The target is the C-terminal domain-containing protein of the toxin co-regulated pilus biosynthesis protein Q type, from Oxalobacteraceae: MPPAPVKAAPPPLPTWEILPRDRSVRTALERWTASAGWQLSWELAVDYPVVARTSISGTFETAVEAVAQSLERAEVPVKAVMYRGNRVLRIVAKGSE

The starting binder is a nanobody, numbered sequentially along its chain: EVQLVESGGGTVQPGGSLRLSCEVSGTNSRIILMGWDRQAPGKQRELVATIFNSGTIDYADSVKGRFAISRDKDKNTVYLEMNNLKPEDTAVYYCDVLTQPSPLLSLSHSWGQGTQVTVSS

All structures and binding effects described here are computed predictions, and none has been measured.

What does F52->I do in the binder's CDR2, where the ring lies against T62, E65, A66 and Q69 of a target helix? Predicted affinity is higher, and this mutant becomes the current lead. I52 keeps only T62 and E65, while binder N53 meets Q69 and binder S54 moves its hydrogen bond from Q69 to E65. The smaller side chain may let the loop settle differently.

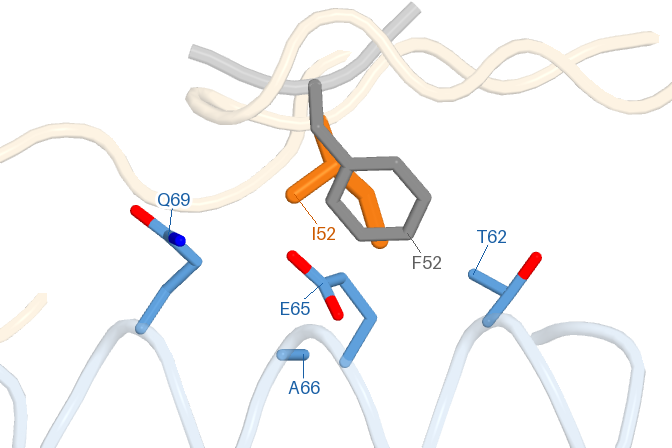
F52->I near target T62, E65, A66 and Q69, with the old side chain gray, the new one orange and target residues blue. Here and below, any dashes link polar atoms that lie close in one sampled model; the text goes by what most predictions agree on, which may be fewer bonds.

Binder D58 hydrogen-bonds to target T59, and L107 in CDR3 rests on target T54, I56 and S70. How does D58->H with L107->Y fare? It is a poorer predicted binder than the current lead. Y107 keeps those neighbors and adds hydrogen bonds to T54 and S70, but H58 only grazes the target, and binder L105 leaves target I18. These losses may outweigh the new bonds.

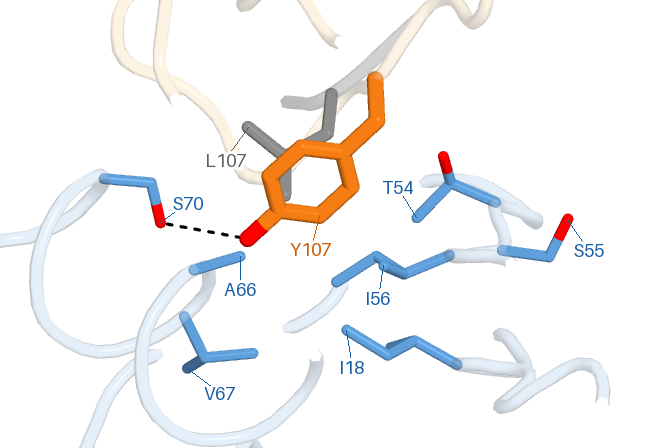
L107->Y beside target T54, I56 and S70.

What about R30->Y with L107->I? R30 in CDR1 bonds to the backbone of target Q69 and forms a salt bridge with E72, close to the like-charged R73; L107 spans target T54, I56 and S70. Predicted affinity is far lower, and the mutant cannot be placed reliably on the target. Losing the charge or changing the branching at 107 could be responsible.

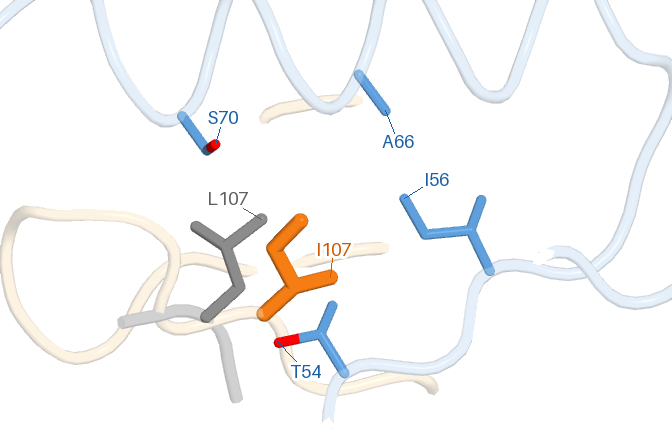
L107->I with target T54, I56, A66 and S70.

Binder S54 hydrogen-bonds to target E65, and L105 touches target I18. What follows from S54->D and L105->F? The pair gives a poorer predicted binder. F105 reaches widely, adding target V25, T54, V67, S70 and L71, but D54 puts a negative charge beside E65, and binder H109 loses its bond to the backbone of target S57. Repulsion plausibly offsets the extra packing.

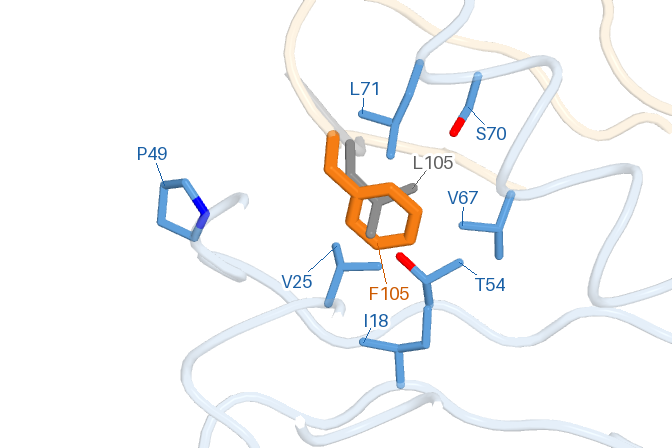
L105->F among target I18, V25, T54, V67, S70 and L71.

What happens with L107->F alone, at the leucine lying between target strand residues T54 and I56 and helix residue S70? Predicted affinity is much lower. The ring keeps these contacts and adds target A66, while binder L105 loses target I18. The contacts do not explain so large a drop, though the ring may fit awkwardly in this version of the binder.

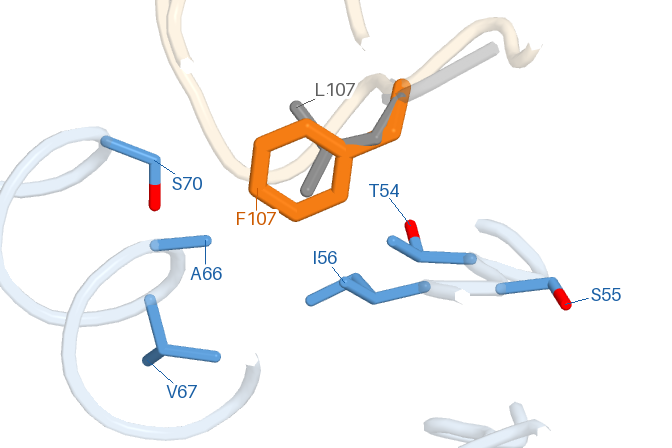
L107->F near target T54, I56, A66 and S70, with the old binder laid onto the new pose.

In CDR3, L98 touches target I56 and L105 touches target I18. What is the effect of L98->S with L105->Q? This is a far poorer predicted binder, with no dependable binding geometry. Both replacements put polar groups where leucine met a hydrophobic partner, but their shares of the loss cannot be separated.

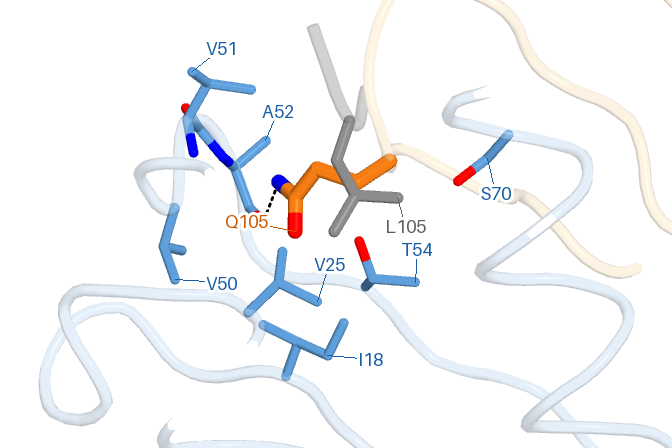
L105->Q with target I18, V25, T54 and S70.

How does D58->F compare, given the aspartate's hydrogen bond to target T59? Predicted affinity is about the same, and the current lead stays. F58 lies against target E61 and T62, while binder I52 loses T62 and binder L98 loses I56. The gains and losses seem to cancel.

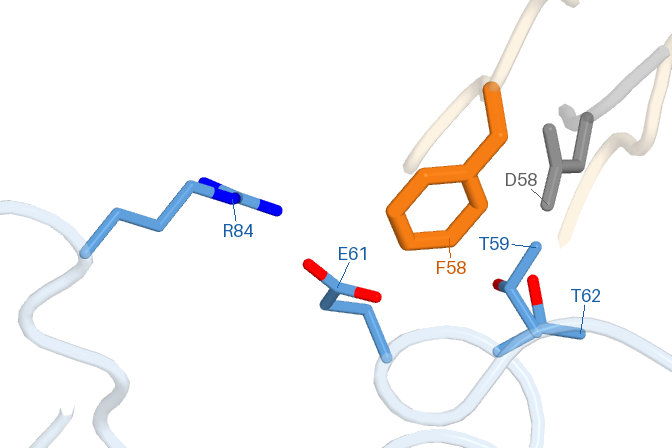
D58->F beside target T59, E61, T62 and R84.

Binder R30 pairs with target E72 and sits near R73, while H109 bonds to the backbone of target S57. Where do R30->D and H109->S leave the design? They make it a much poorer predicted binder. D30 forms a salt bridge with R73 but gives up E72 and Q69, and S109 bonds to the backbone of S55 instead. The new polar links apparently cannot make up for the old ones.

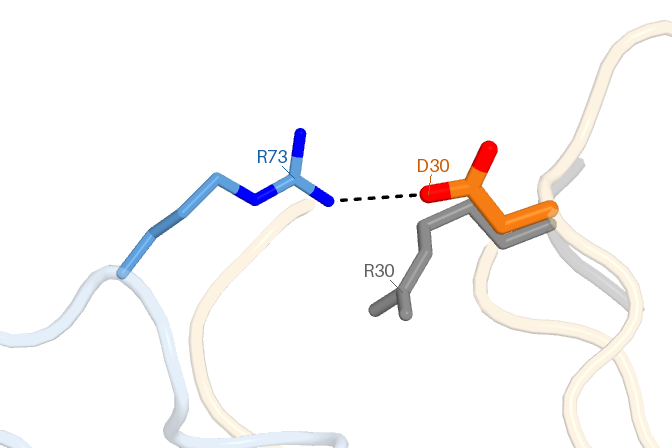
R30->D near target R73, with the old binder laid onto the new pose.

What does L98->V do to a binder position that leans on target I56? Predicted affinity is far lower, and no trustworthy pose emerges. Valine is still hydrophobic, but shorter and branched nearer the backbone, so leucine's reach or its support of CDR3 probably matters.

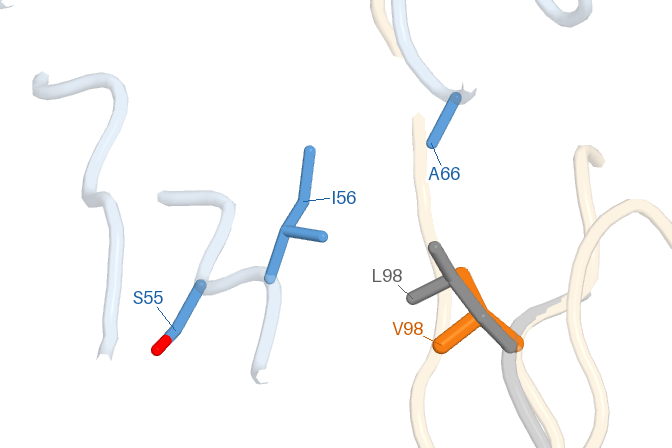
L98->V near target S55, I56 and A66, with the mutant laid onto the earlier design's pose.

I32 in CDR1 sits against target A66 and Q69. How does I32->N perform? The mutant is a poorer predicted binder. N32 hydrogen-bonds to the backbone of A66, but Q69 loses its contact with this position and with binder R30 and N53. Nonpolar bulk seems to suit this stretch of helix better than an amide.

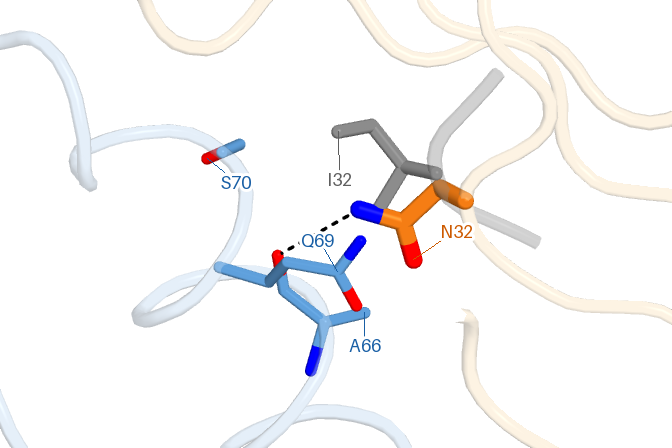
I32->N beside target A66, Q69 and S70.

What comes of I52->F, T56->K and D58->F together in CDR2? Beforehand, I52 touches target T62 and E65, T56 only brushes E65, and D58 bonds to T59. Predicted affinity is higher, and all three replacements enter the current lead. F52 regains target A66 and Q69, K56 forms a salt bridge with E65, and F58 covers E61, T62 and E65; binder S54 returns its hydrogen bond to Q69. Earlier, the predictions preferred isoleucine at 52 and were indifferent to F58, so the lysine or the combination probably supplies the gain, though K56 is never tested alone.

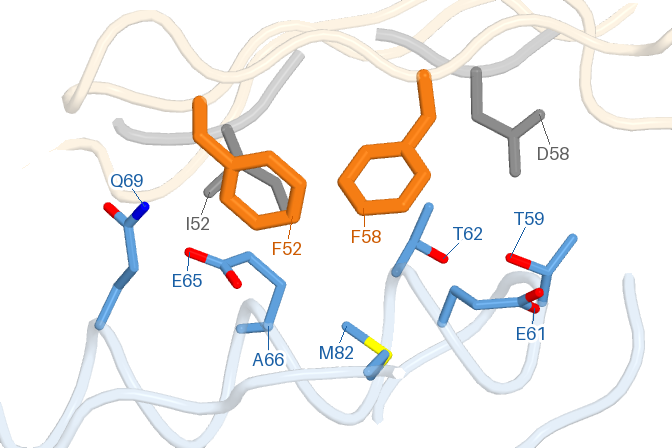
I52->F and D58->F along target E61, T62, E65, A66 and Q69.

Binder T50 scarcely reaches target T62, while L105 now touches target I18 and L71 and has a backbone hydrogen bond to T54. What results from T50->R with L105->R? Predicted affinity is essentially unchanged, so neither is kept. R50 settles against T62, and R105 only skims target V51 and T54. One gain may balance one loss, or position 105 may be more tolerant than its contacts suggest.

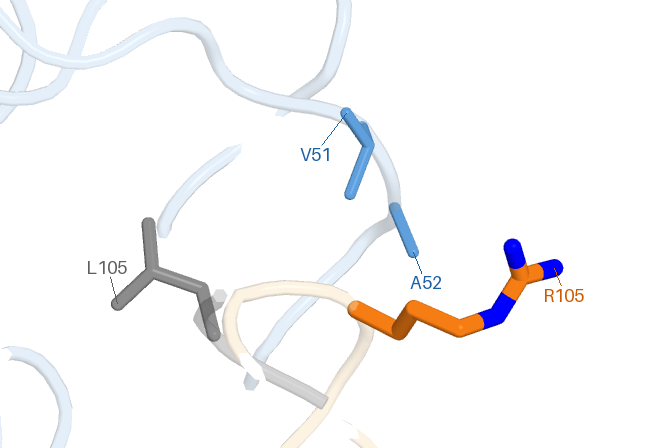
L105->R near target V51 and A52, with the old binder laid onto the new pose.

How do R30->M and L98->F play out, when R30 engages target Q69 and E72 and L98 now lightly touches I56 and A66? The result is a far poorer predicted binder. M30 touches only target R73. F98 contacts I56 and S57, while binder H109 loses S57 and binder I32 loses A66. The ring may crowd its neighbors, and the lost salt bridge may add to the cost.

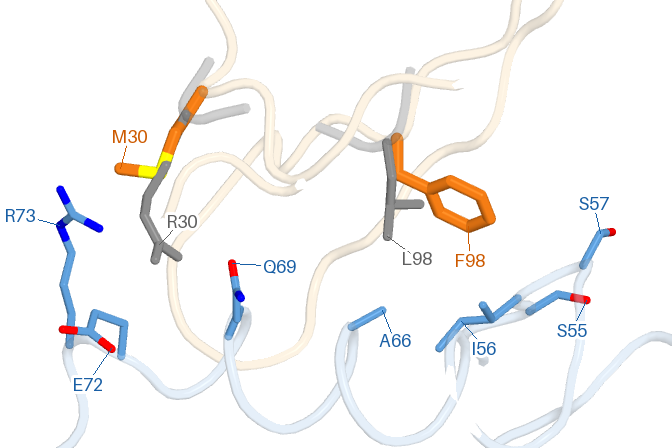
R30->M and L98->F with target I56, S57, Q69, E72 and R73.

Binder L107 lies on target T54, I56 and S70, and H109 bonds to the backbone of S57. What if they undergo L107->Q and H109->W? Predicted affinity is much lower. Q107 hydrogen-bonds to S70 and the backbone of A66, while W109 touches S57 without the bond and binder W111 loses S57. Burying an amide and loosening the hold on the strand are both plausible causes.

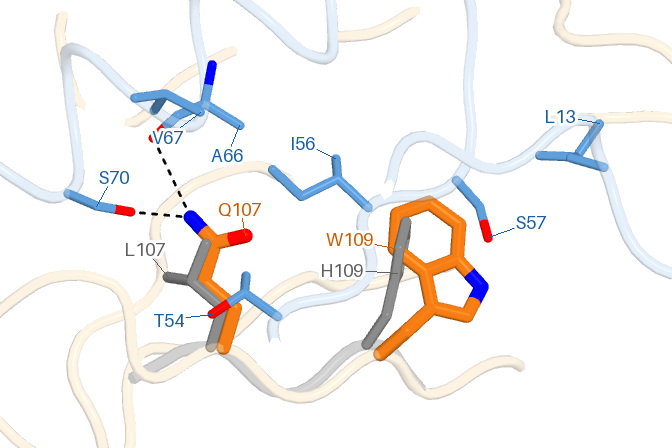
L107->Q and L107's CDR3 neighbor H109->W near target T54, I56, S57, A66 and S70.

What does L33->I change in CDR1, where the leucine makes only glancing contact with target A66? Predicted affinity is lower. I33 touches A66 just as faintly, so the contacts offer no explanation; the different branching may affect the binder's own packing.

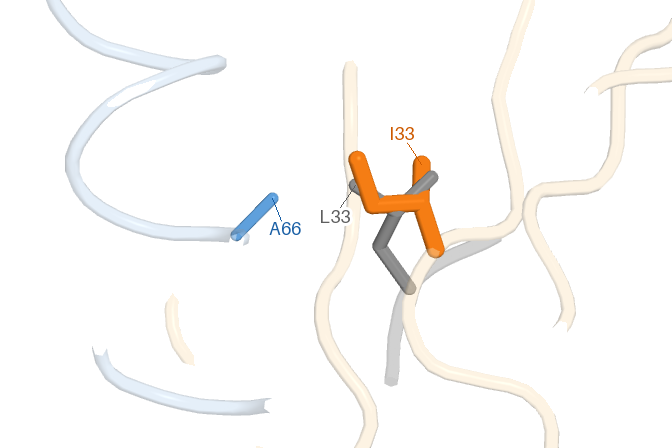
L33->I near target A66.

Q100 in CDR3 bonds to the backbone of target S70, and L107 rests on T54, I56 and S70. How does Q100->E with L107->F turn out? This mutant is a better predicted binder and becomes the current lead. E100 hydrogen-bonds to S70, and F107 contacts I56, A66, V67 and S70, with a backbone bond to T54. Elsewhere, binder D61 gains a salt bridge with target R84. The ring seems to fill the groove between strand and helix. Since L107->F alone sharply lowered predicted affinity earlier, its value probably depends on E100, the altered CDR2, or both.

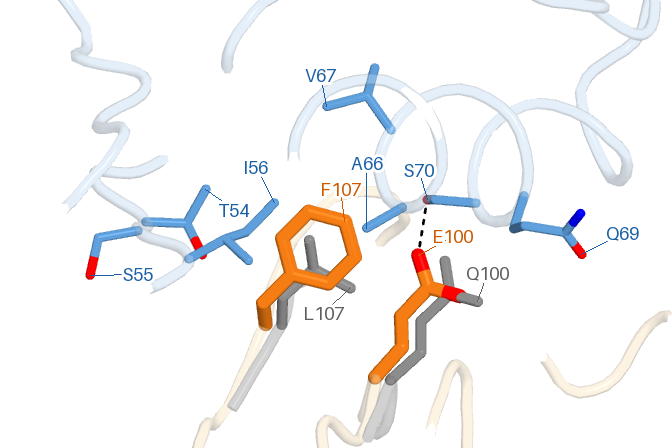
L107->F and Q100->E with target T54, I56, A66, V67 and S70.

Binder N28 has no lasting target contact, and S106 just brushes target T54. What do N28->T and S106->R bring? Predicted affinity hardly moves, and neither is adopted. T28 stays clear of the target, R106 skims V51, A52 and T54, and binder F107 loses V67. Both positions appear peripheral.

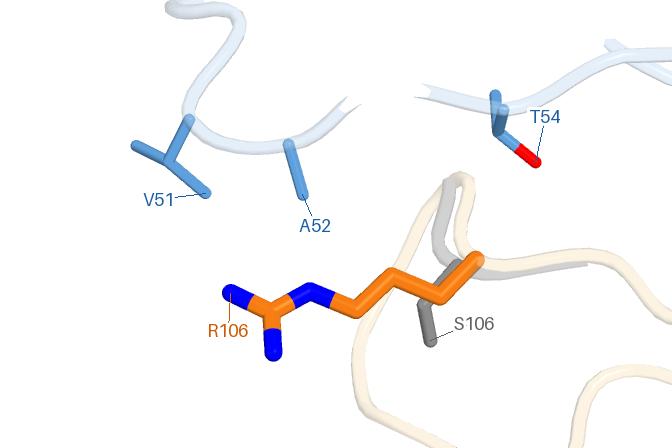
S106->R beside target V51, A52 and T54.

What is the outcome of N28->S, F58->E and F107->L? N28 makes no stable contact, F58 covers target E61, T62, E65 and M82, and F107 spans I56, A66, V67 and S70. The mutant is a poorer predicted binder than the current lead. S28 remains unengaged, E58 offers only a hydrogen bond to T62, and L107 keeps I56 and the T54 backbone bond but leaves the helix. Lost aromatic packing is a likely cause, perhaps worsened by an acid near the target's glutamates.

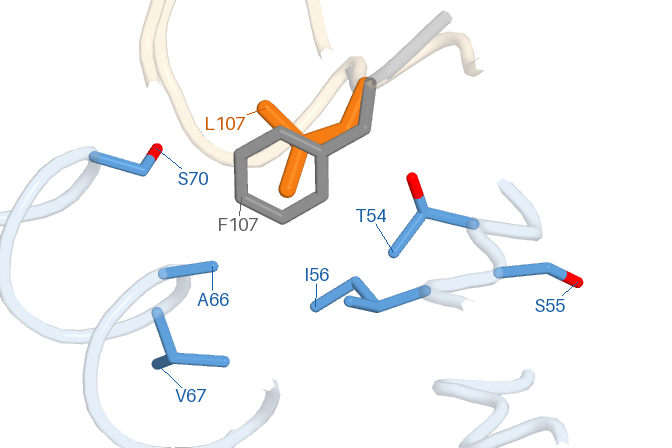
F107->L with target T54, I56, A66, V67 and S70.

S108 in CDR3 has no consistent target contact, so what does S108->R do? Predicted affinity stays about level, and the current lead stands. R108 also finds no partner, although binder H109 picks up target I56. The side chain probably points toward solvent.

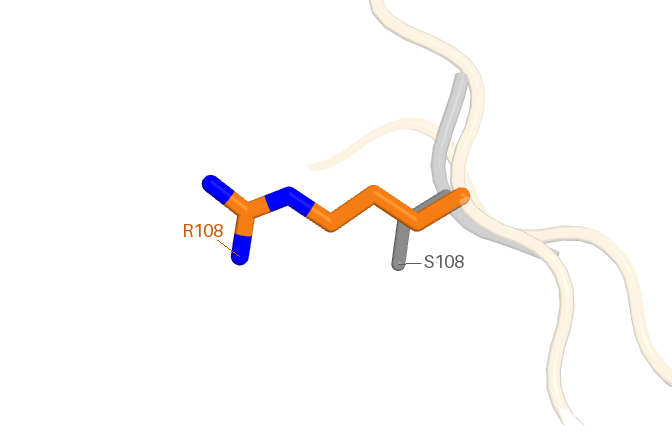
S108->R, with no target residue close enough to be drawn.

The best design overall carries T56->K, D58->F, Q100->E and L107->F, with F52 restored. It is a far better predicted binder than the start, and its interface is modelled with confidence: EVQLVESGGGTVQPGGSLRLSCEVSGTNSRIILMGWDRQAPGKQRELVATIFNSGKIFYADSVKGRFAISRDKDKNTVYLEMNNLKPEDTAVYYCDVLTEPSPLLSFSHSWGQGTQVTVSS

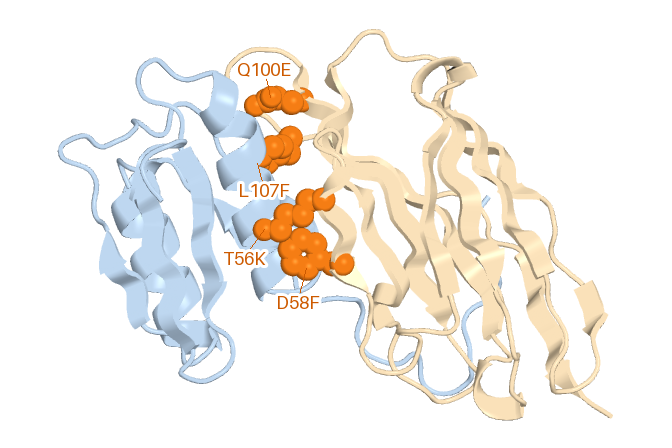
The whole final complex, with the target pale blue, the binder pale orange and side chains that differ from the start as orange spheres.

The predictions favor a binder that covers the target helix from E61 to R73 along with the neighboring T54 to S57 strand. In CDR2, they favor aromatic F52 and F58 against the helix, positive K56 opposite target E65, and neutral S54 bonding to target Q69. In CDR3, they favor F107 in the groove together with E100 at target S70, leucine at 98 against target I56, and H109 bonding to the backbone of target S57. Binder L105 contacts target V67 and L71, though arginine is tolerated there alongside R50. CDR1 does best with I32, L33 and R30, although R30 is only ever replaced alongside another residue and its salt bridge to target E72 is absent from the final model.

The predictions disfavor acids at binder 54 or 58 near the target's glutamates, amides at 32 or 107, and departures from L98 or H109, though several of these are seen only in combination. Binder positions 28, 106 and 108 appear to offer little. Extra hydrogen bonds alone do not ensure higher predicted affinity, and the preferences at 52 and 107 appear to depend on the rest of the binder.